Reading a nanobody interface on the chaperone NapD, one replacement at a time

The target is NapD from Gammaproteobacteria, a small chaperone that helps mature the periplasmic nitrate reductase. The binder is a nanobody, a single antibody domain that reaches its target mainly through three loops, CDR1, CDR2 and CDR3. Its residues are numbered sequentially along the chain shown, not by an antibody scheme. Both the structures and the outcomes described here are computed; nothing has been measured in a laboratory.

Target sequence (NapD): MAAPTHISSLLVHVRPELLAAVKANLRQLEGLELHQESPQGKLVVVLETEHERHILARIEQINALPGVLNAALVYHELLEAEGDAE

Starting nanobody sequence: QVQLVESGGGLVQAGGSLRLSCAASRRTSRIFSMAWFRQAPGKEREFVAKIDRRGTYATYGDSVKGRFTISRDNAEYLVYLQMDSLKPEDTAVYYCAAATRVSNSIGEGAFKYWGQGTQVTVSS

Co-folded model of the target and the binder:
Amino acid sequence: MAAPTHISSLLVHVRPELLAAVKANLRQLEGLELHQESPQGKLVVVLETEHERHILARIEQINALPGVLNAALVYHELLEAEGDAE
Amino acid sequence: QVQLVESGGGLVQAGGSLRLSCAASRRTSRIFSMAWFRQAPGKEREFVAKIDRRGTYATYGDSVKGRFTISRDNAEYLVYLQMDSLKPEDTAVYYCAAATRVSNSIGEGAFKYWGQGTQVTVSS
């Protein structure tokens, strides 16, 4: 039985002059899909995690990146585990 | 097992428009990002566009940015590619693809399910 999956979106505000560097650092993370919402430093990060606590850990990790002003959860969805039913 | 079926291809004059559709054969919550790729004869398969699970955010290949628009209708399990200002260079077989994981990758390996493709031919 597969574990439930959490799909989350974060709105990440970054210093505009460091936008390229922040995007490069974010692209190295697994289970993450990066979108740029504006050239003025708004990014959206979609996360796939197995537990809610991993969402918080990712937010903390992202907030620690040089150039990140803040990262906030703006969307969350829980996908229940799928069985192997016929 | 999910099957993807493309439709909407055909012959069109340069400057024209086409809309491709992709339908999933099975309903599942485990399809995440969906994408279009294309392959012209003798060339490698090329990324065209990707749309996230929610249908909110799209990424485009440089050669189609500003001319093509990807969208999705999750209630109907459909993904679309609106192709405007078509050029002869857009002639290719277009493939629909689906990912089952969240990833930044636009490489073919990020996508688990693939359609059989639909031909788009743009005449000069």
């Amino acid at each position: 039985m597969a574990a439930p999956t959490h799909i989350s979106s974060l709105l990440v505000h970054v210093r505009p002059e460091l936008l390229a560097a922040v995007k490069a650092n974010l692209r190295q993370l697994e289970g993450l899909e990066l979108h740029q919402e504006s050239p003025q430093g708004k990014l959206v990060v979609v996360l796939e995690t197995e537990h809610e606590r991993h969402i918080l850990a990712r937010i903390e990790q992202i907030n620690a990146l040089p150039g990140v002003l803040n990262a906030a959860l703006v969307y969350h969805e829980l996908l229940e585990a799928e069985g192997d039913a016929e | 097992q999910v099957q993807l079926v493309e439709s909407g291809g055909g012959l069109v004059q340069a400057g024209g428009s086409l809309r491709l559709s992709c339908a999933a054969s099975r309903r599942t919550s485990r399809i995440f990002s969906m994408a279009w790729f294309r392959q012209a004869p003798g060339k490698e398969r090329e990324f065209v566009a990707k749309i996230d699970r929610r249908g909110t955010y799209a990424t485009y290949g440089d050669s189609v940015k500003g001319r093509f628009t990807i969208s999705r209708d999750n209630a109907e399990y459909l993904v679309y590619l609106q192709m405007d200002s078509l050029k002869p260079e857009d002639t290719a077989v277009y493939y629909c693809a689906a990912a089952t994981r969240v990833s930044n990758s636009i490489g073919e390996g990020a996508f688990k399910y693939w359609g059989q493709g639909t031909q788009v031919t743009v005449s000069s």

In the starting model, CDR2 and CDR3 lie along target strand residues 32 to 37 and 46 to 48, while CDR1 reaches toward target residues 79 to 82. In CDR1, binder Phe32 rests against target Ile7, Glu48 and Leu79. In CDR2, binder Lys50 and Arg53 form salt bridges with target Glu33 and Glu77, and binder Tyr57 hydrogen-bonds to target Glu37. In CDR3, binder Val102 sits among target Gly31, Leu32, Glu33, Val46 and Glu48, beside binder Asn104, which pairs with target Leu32 through its backbone. This is the first working design; each new design is compared with the working design of the moment.

1. The first design combines phenylalanine 32 to methionine in CDR1, arginine 53 to threonine in CDR2 and asparagine 104 to serine in CDR3. Predicted affinity is lower, so the working design is unchanged. Met32 keeps only target Ile7, and Thr53 has no steady contact where Arg53 had bridged target Glu77. Ser104 keeps the backbone pairing with target Leu32 but loses the side-chain hydrogen bond to the backbone of target Leu34. The shorter, uncharged Thr53 probably cannot replace what arginine did, though the three effects cannot be separated.

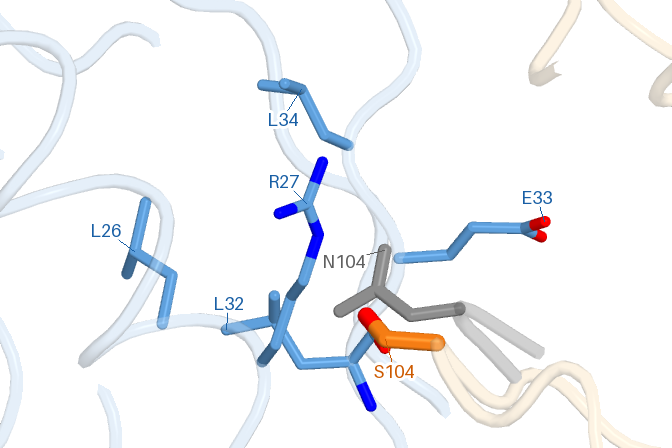
Binder asparagine 104 to serine, old side chain gray and new one orange, near target Arg27, Leu32, Glu33 and Leu34 in blue. In every panel, a dashed line is a polar contact in that particular model; a bond that most other predictions lack is treated as absent in the text.

2. Arginine 53 to threonine, in CDR2, is now made alone. Predicted affinity is much lower, and the working design stays as it was. Arg53 had formed a salt bridge with target Glu77 and rested against target Leu79. The new complex is not modelled confidently enough for its contacts to be read. Loss of the positive charge facing Glu77 is a plausible reason.

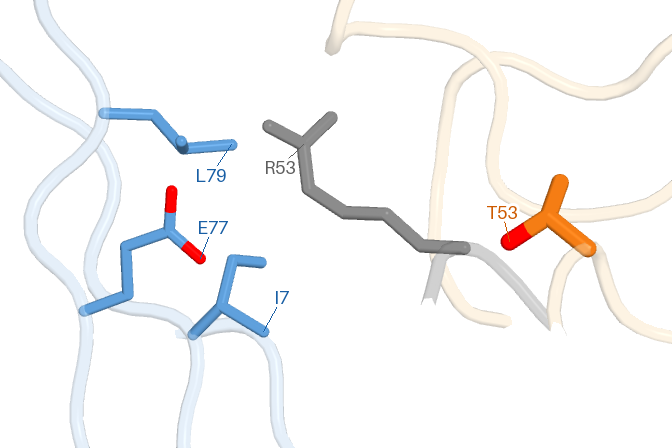
Binder arginine 53 to threonine, near target Ile7, Glu77 and Leu79.

3. This design joins aspartate 52 to asparagine in CDR2 with asparagine 104 to serine and isoleucine 106 to valine in CDR3. Its predicted affinity is higher, and it becomes the working design, carrying all three replacements. Residue 52 only grazes target Glu33 and His35 before and after, with Leu34 added. Ser104 keeps its pairing with target Leu32 and gains contact with target Arg27; residue 106 has no steady contact either way. Nearby, binder Thr56 now hydrogen-bonds to target His35. Removing a negative charge close to Glu33 may help, but no single replacement can be credited.

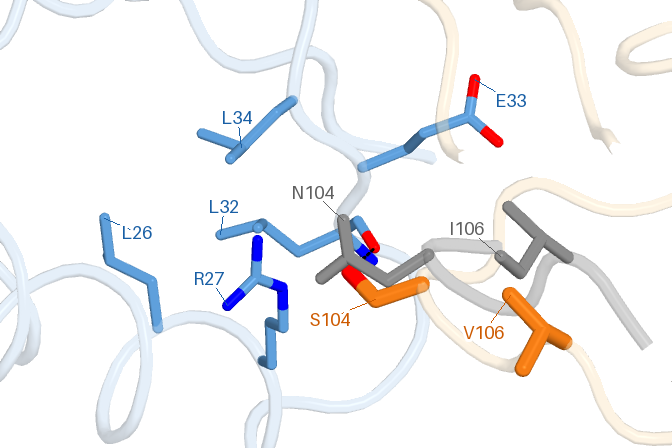
Binder asparagine 104 to serine and isoleucine 106 to valine, near target Arg27, Leu32, Glu33 and Leu34.

4. Next comes serine 33 to lysine, in CDR1. Predicted affinity is lower, and the working design is kept. The result is instructive because Lys33 does gain a salt bridge with target Glu33, which Ser33 had only brushed. Elsewhere, binder Arg54 loses its contact with target His35, and binder Thr56 loses its hydrogen bond to the His35 side chain. The much larger lysine may disturb its surroundings by more than the new charge pair returns.

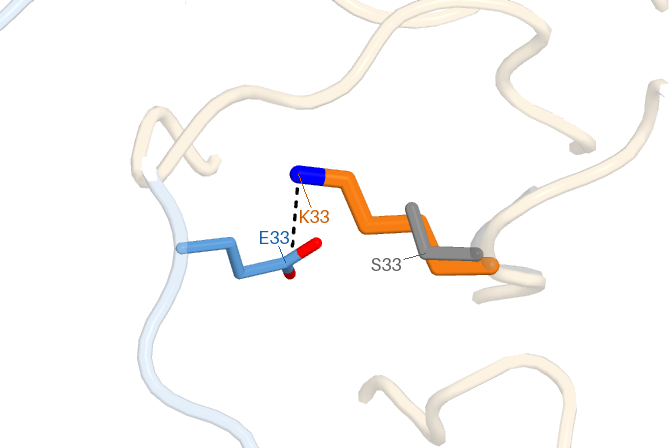
Binder serine 33 to lysine, beside target Glu33.

5. Three CDR2 positions change together: lysine 50 to glutamine, arginine 54 to tryptophan and tyrosine 57 to isoleucine. Predicted affinity falls to a much lower level, leaving the working design in place. Before the change, Lys50 bridged target Glu33, Arg54 lay against target His35, and Tyr57 touched target residues 34 to 37 while hydrogen-bonding to Glu37. None of the new contacts is modelled confidently. Uncharged glutamine cannot restore the salt bridge, which may contribute, but the three changes remain entangled.

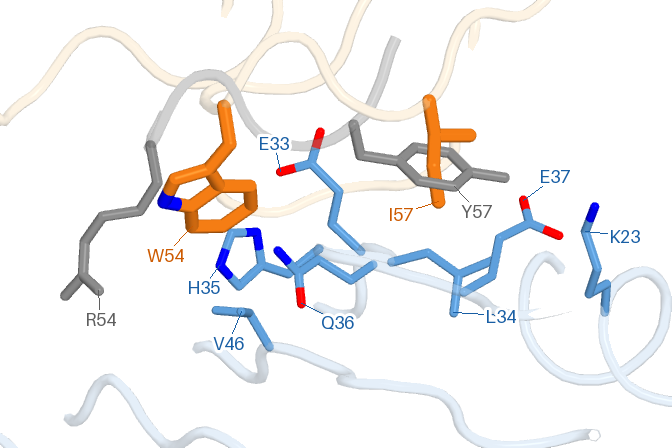
Binder tyrosine 57 to isoleucine and arginine 54 to tryptophan, near target Glu33, His35, Glu37 and Val46.

6. Arginine 53 to threonine returns, this time on the working design with Asn52, Ser104 and Val106. Predicted affinity is higher, and Thr53 is carried forward. The salt bridge with target Glu77 is gone, but Thr53 now hydrogen-bonds to target Glu33 through both its backbone and its side chain. Binder Asn52 also gains a side-chain hydrogen bond to the backbone of target Leu34. The small, polar threonine seems to suit this spot here, although the same replacement was predicted to weaken the starting nanobody. Its value depends on its surroundings, and the contacts do not show which neighbor matters.

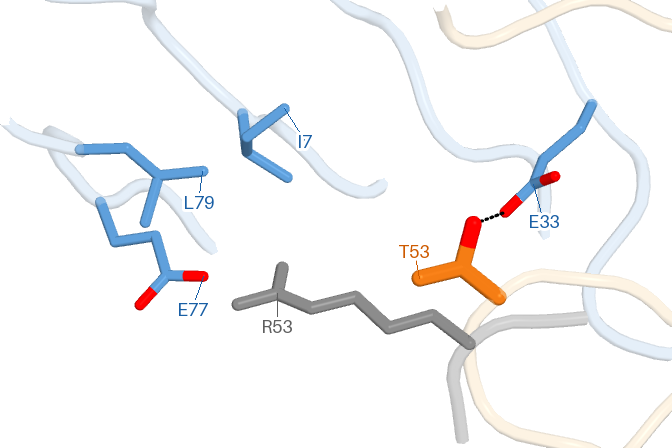
Binder arginine 53 to threonine, near target Glu33, Glu77 and Leu79.

7. Here serine 29 to alanine and arginine 30 to lysine, both in CDR1, accompany valine 102 to leucine in CDR3. Predicted affinity is much lower; the working design does not change. Ala29 loses a light contact with target Glu82 and Asp84. Lys30 still touches target Leu79 but gives up the salt bridge with target Glu82 and the hydrogen bond to the backbone of target Glu80. Leu102 actually touches more of the target than Val102 did. The lost polar contacts at position 30 are a likely contributor, but the design cannot isolate them.

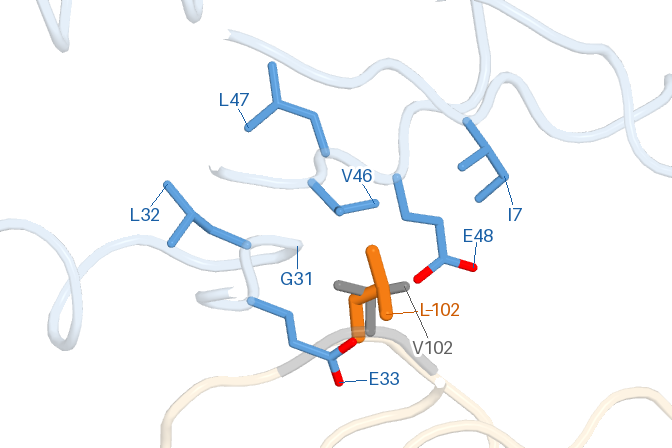
Binder valine 102 to leucine, among target Gly31, Leu32, Glu33, Val46 and Glu48.

8. Serine 29 to glycine, in CDR1, is a single replacement. It gives lower predicted affinity, so Ser29 stays. The direct change is small: a light touch on target Glu82 and Asp84 becomes a light touch on Glu82 alone. Farther away, binder Thr53 loses its hydrogen bonds to target Glu33, while binder Lys50 gains a salt bridge with that same residue. These gains and losses do not clearly explain the result.

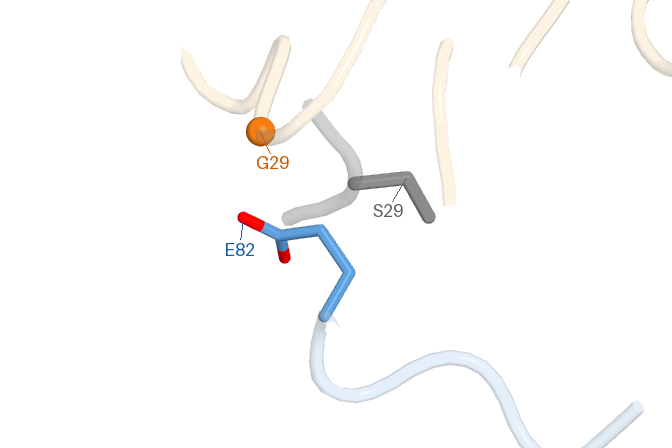
Binder serine 29 to glycine, near target Glu82, with the earlier binder laid onto the new pose.

9. In CDR2, tyrosine 57 to isoleucine is made on its own. Predicted affinity is much lower, and the working design keeps its tyrosine. Ile57 still lies against target Leu34, His35 and Glu37, and even adds Gln36. What disappears is the pair of hydrogen bonds from Tyr57 to target Lys23 and Glu37. Since greasy contact largely survives, the missing polar group is the likelier reason, though binder Thr56 also loses contacts with target His35.

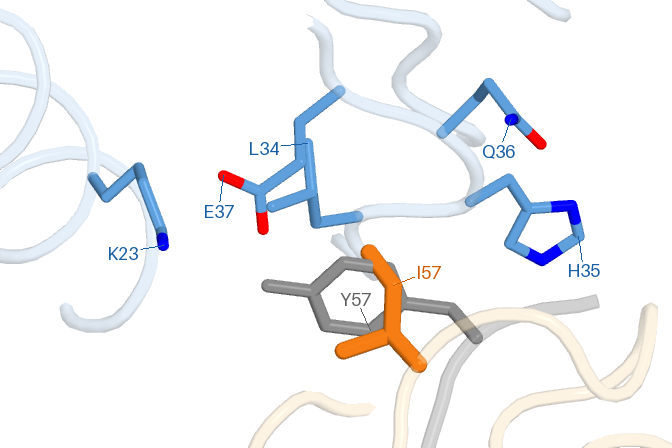
Binder tyrosine 57 to isoleucine, near target Lys23, Leu34, His35 and Glu37.

10. Phenylalanine 32 to leucine in CDR1 is combined with threonine 56 to serine and tyrosine 57 to tryptophan in CDR2. The working design survives again, because predicted affinity is much lower. The whole binder shifts on the target. Leu32 makes only faint contact, Ser56 loses every steady contact with target His35, and Trp57 lies against target His35, Gln36 and Val44 without the hydrogen bonds to Lys23 and Glu37. Tryptophan's greater bulk may favor the shift, but the shares of the three changes are unknown.

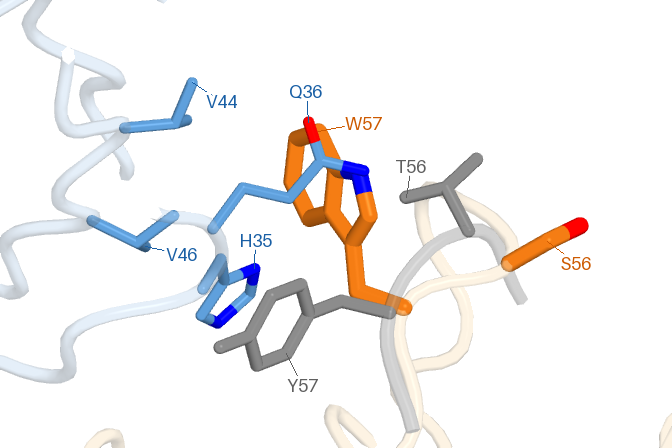
Binder tyrosine 57 to tryptophan and threonine 56 to serine, near target His35, Gln36 and Val44, with the earlier binder laid onto the new pose.

11. Tyrosine 57 to lysine tests a charged chain at the same CDR2 position. Much lower predicted affinity follows, and Tyr57 remains. Tyrosine had touched target Leu34, His35 and Glu37 and hydrogen-bonded to Lys23 and Glu37; the lysine version has no reliably modelled contacts. A positive charge near target Lys23 could be repelled, which is one possible reason.

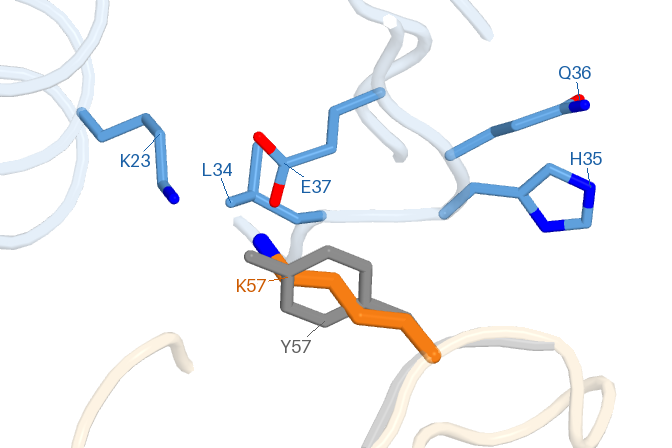
Binder tyrosine 57 to lysine, laid onto the earlier pose, near target Lys23, Leu34, His35 and Glu37.

12. The next replacement is arginine 54 to histidine, in CDR2. Predicted affinity is higher, and His54 joins the working design. The listed contact is the same before and after: residue 54 rests against target His35. The contacts therefore do not explain the gain. A smaller aromatic ring may simply suit the neighboring histidine better than arginine's long chain.

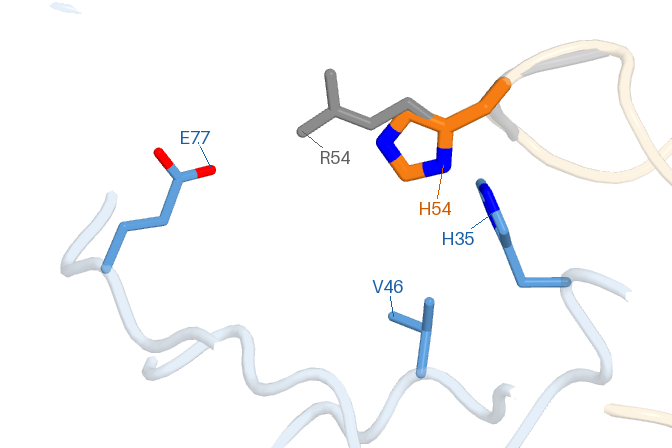
Binder arginine 54 to histidine, near target His35, Val46 and Glu77.

13. Valine 102 to alanine trims a CDR3 side chain. This brings much lower predicted affinity, and Val102 is retained. Ala102 still touches target Gly31, Glu33 and Glu48, and its backbone hydrogen bond to Glu48 persists, but contact with target Leu32 is lost. Binder Arg101 also stops resting against Glu48. Alanine is probably too small to fill the space valine occupies.

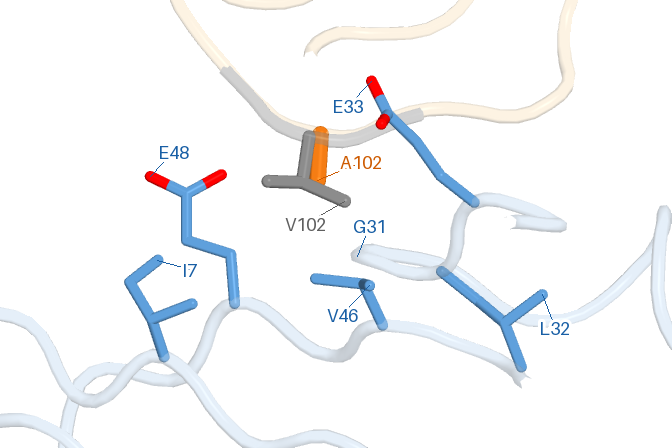
Binder valine 102 to alanine, among target Gly31, Leu32, Glu33 and Glu48.

14. Histidine 54 to phenylalanine and threonine 56 to glutamine in CDR2 are joined by serine 104 to histidine in CDR3. Predicted affinity drops to a much lower level, and none of the three is kept. Phe54 gains target Val46 while holding His35. Gln56 still touches His35 but loses both hydrogen bonds there, and His104 loses its side-chain hydrogen bond to the backbone of target Leu32. The lost polar contacts may outweigh the added greasy one, with no way to apportion the effect.

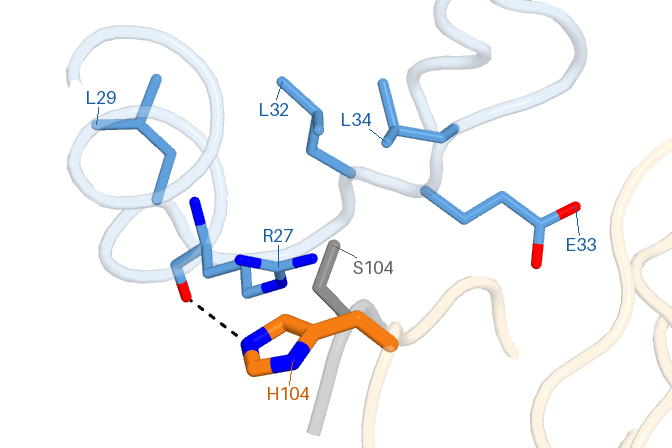
Binder serine 104 to histidine, near target Arg27, Leu32, Glu33 and Leu34.

15. Position 57 in CDR2 now takes a negative charge: tyrosine 57 to glutamate. Predicted affinity is much lower, so tyrosine stays. In the current working design, Tyr57 hydrogen-bonds to target Arg27 and Glu37 and lies against Leu34, His35 and Glu37. Glu57 does form a salt bridge with Arg27, but it keeps only Leu34 among the other contacts and sits close to Glu37. Repulsion between these two negative charges is a likely reason.

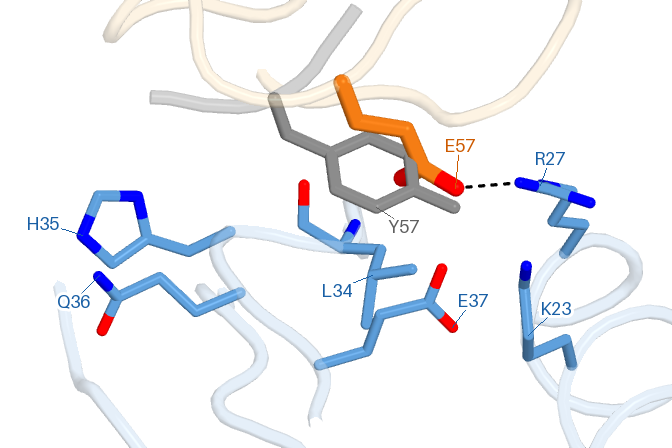
Binder tyrosine 57 to glutamate, near target Arg27, Leu34, His35 and Glu37.

16. Tyrosine 57 to histidine keeps an aromatic ring at this CDR2 position. Predicted affinity is lower, though the drop is less severe than with glutamate, and the working design holds. His57 preserves the contacts with target Leu34 and Glu37, including a hydrogen bond to Glu37. It loses the hydrogen bond to target Arg27 and the contact with His35. The smaller ring probably covers less of the site.

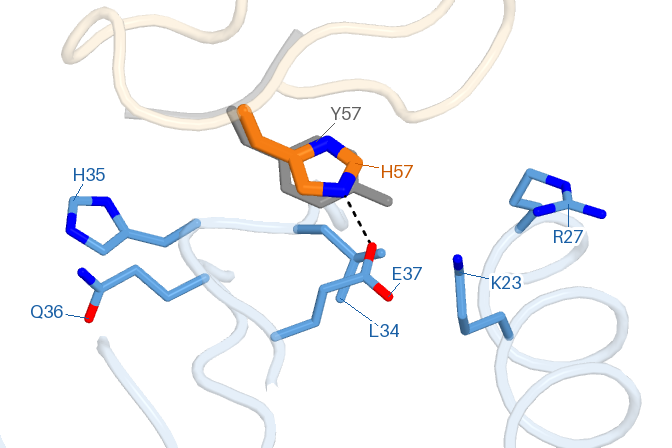
Binder tyrosine 57 to histidine, near target Arg27, Leu34, His35 and Glu37.

17. Threonine 56 to valine, also in CDR2, swaps a polar side chain for a greasy one of similar size. Predicted affinity is much lower, and Thr56 is kept. It had hydrogen-bonded to both the side chain and the backbone of target His35 and rested against that residue; Val56 has no steady contact. Binder Thr53 and His54 also lose their contacts with target Glu33 and His35. With size nearly unchanged, the missing hydroxyl is the likeliest cause.

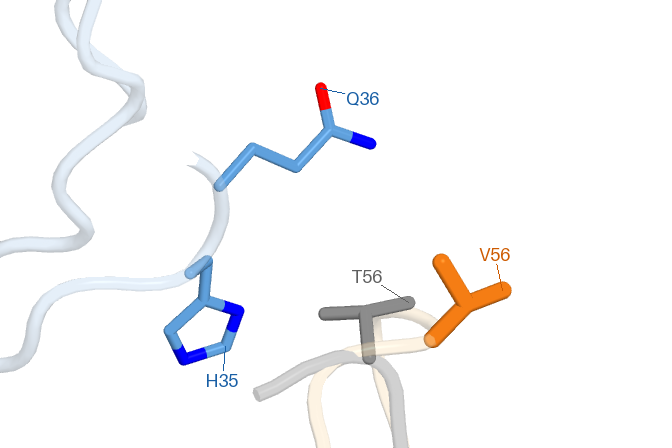
Binder threonine 56 to valine, near target His35 and Gln36.

The best design overall is the working design that entered this last comparison. It differs from the start by Asn52, Thr53, His54, Ser104 and Val106, and its predicted affinity is much higher than the starting nanobody's. Its modelled contacts carry moderate confidence.

Best nanobody sequence: QVQLVESGGGLVQAGGSLRLSCAASRRTSRIFSMAWFRQAPGKEREFVAKINTHGTYATYGDSVKGRFTISRDNAEYLVYLQMDSLKPEDTAVYYCAAATRVSSSVGEGAFKYWGQGTQVTVSS

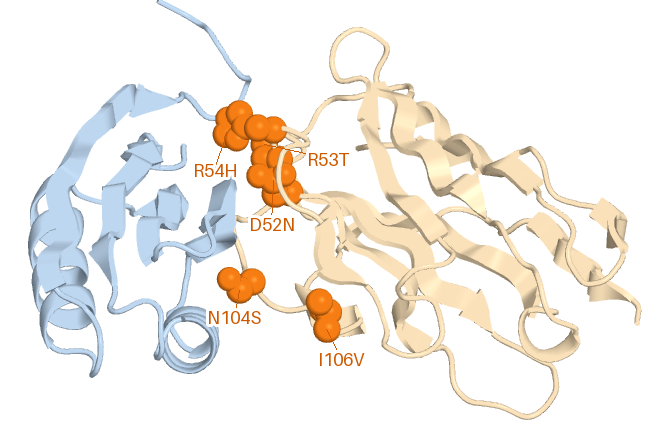
The whole complex, with the target in pale blue, the binder in pale orange and the side chains that differ from the start as orange spheres.

What this target wants from a binder

The predictions favor a CDR2 that meets the target's 33 to 37 strand with compact polar and aromatic side chains. Position 57 is the most thoroughly tested: tyrosine, both aromatic and able to hydrogen-bond, is preferred over isoleucine, lysine, glutamate and histidine, each tried alone. Greasy contact, a new salt bridge or a smaller ring does not replace it. Position 56 favors threonine, whose hydroxyl serves target His35; valine alone is much worse, while serine and glutamine failed only in company. Histidine suits position 54. Threonine suits position 53 only in the improved background, since it was unfavorable in the starting one.

In CDR3, position 102 needs a mid-sized greasy side chain. Alanine appears too small; leucine is doubtful, having been tried only alongside other changes. Serine at 104 is compatible with the best design, but its own contribution is unproven, as are those of Asn52 and Val106.

In CDR1, the predictions favor keeping serine at 29 and 33. Phe32 and Arg30 also look worth keeping, although their replacements were tested only in combinations. Above all, avoid judging a replacement by one new contact: Lys33 and Glu57 each gained a salt bridge, yet both designs had lower predicted affinity.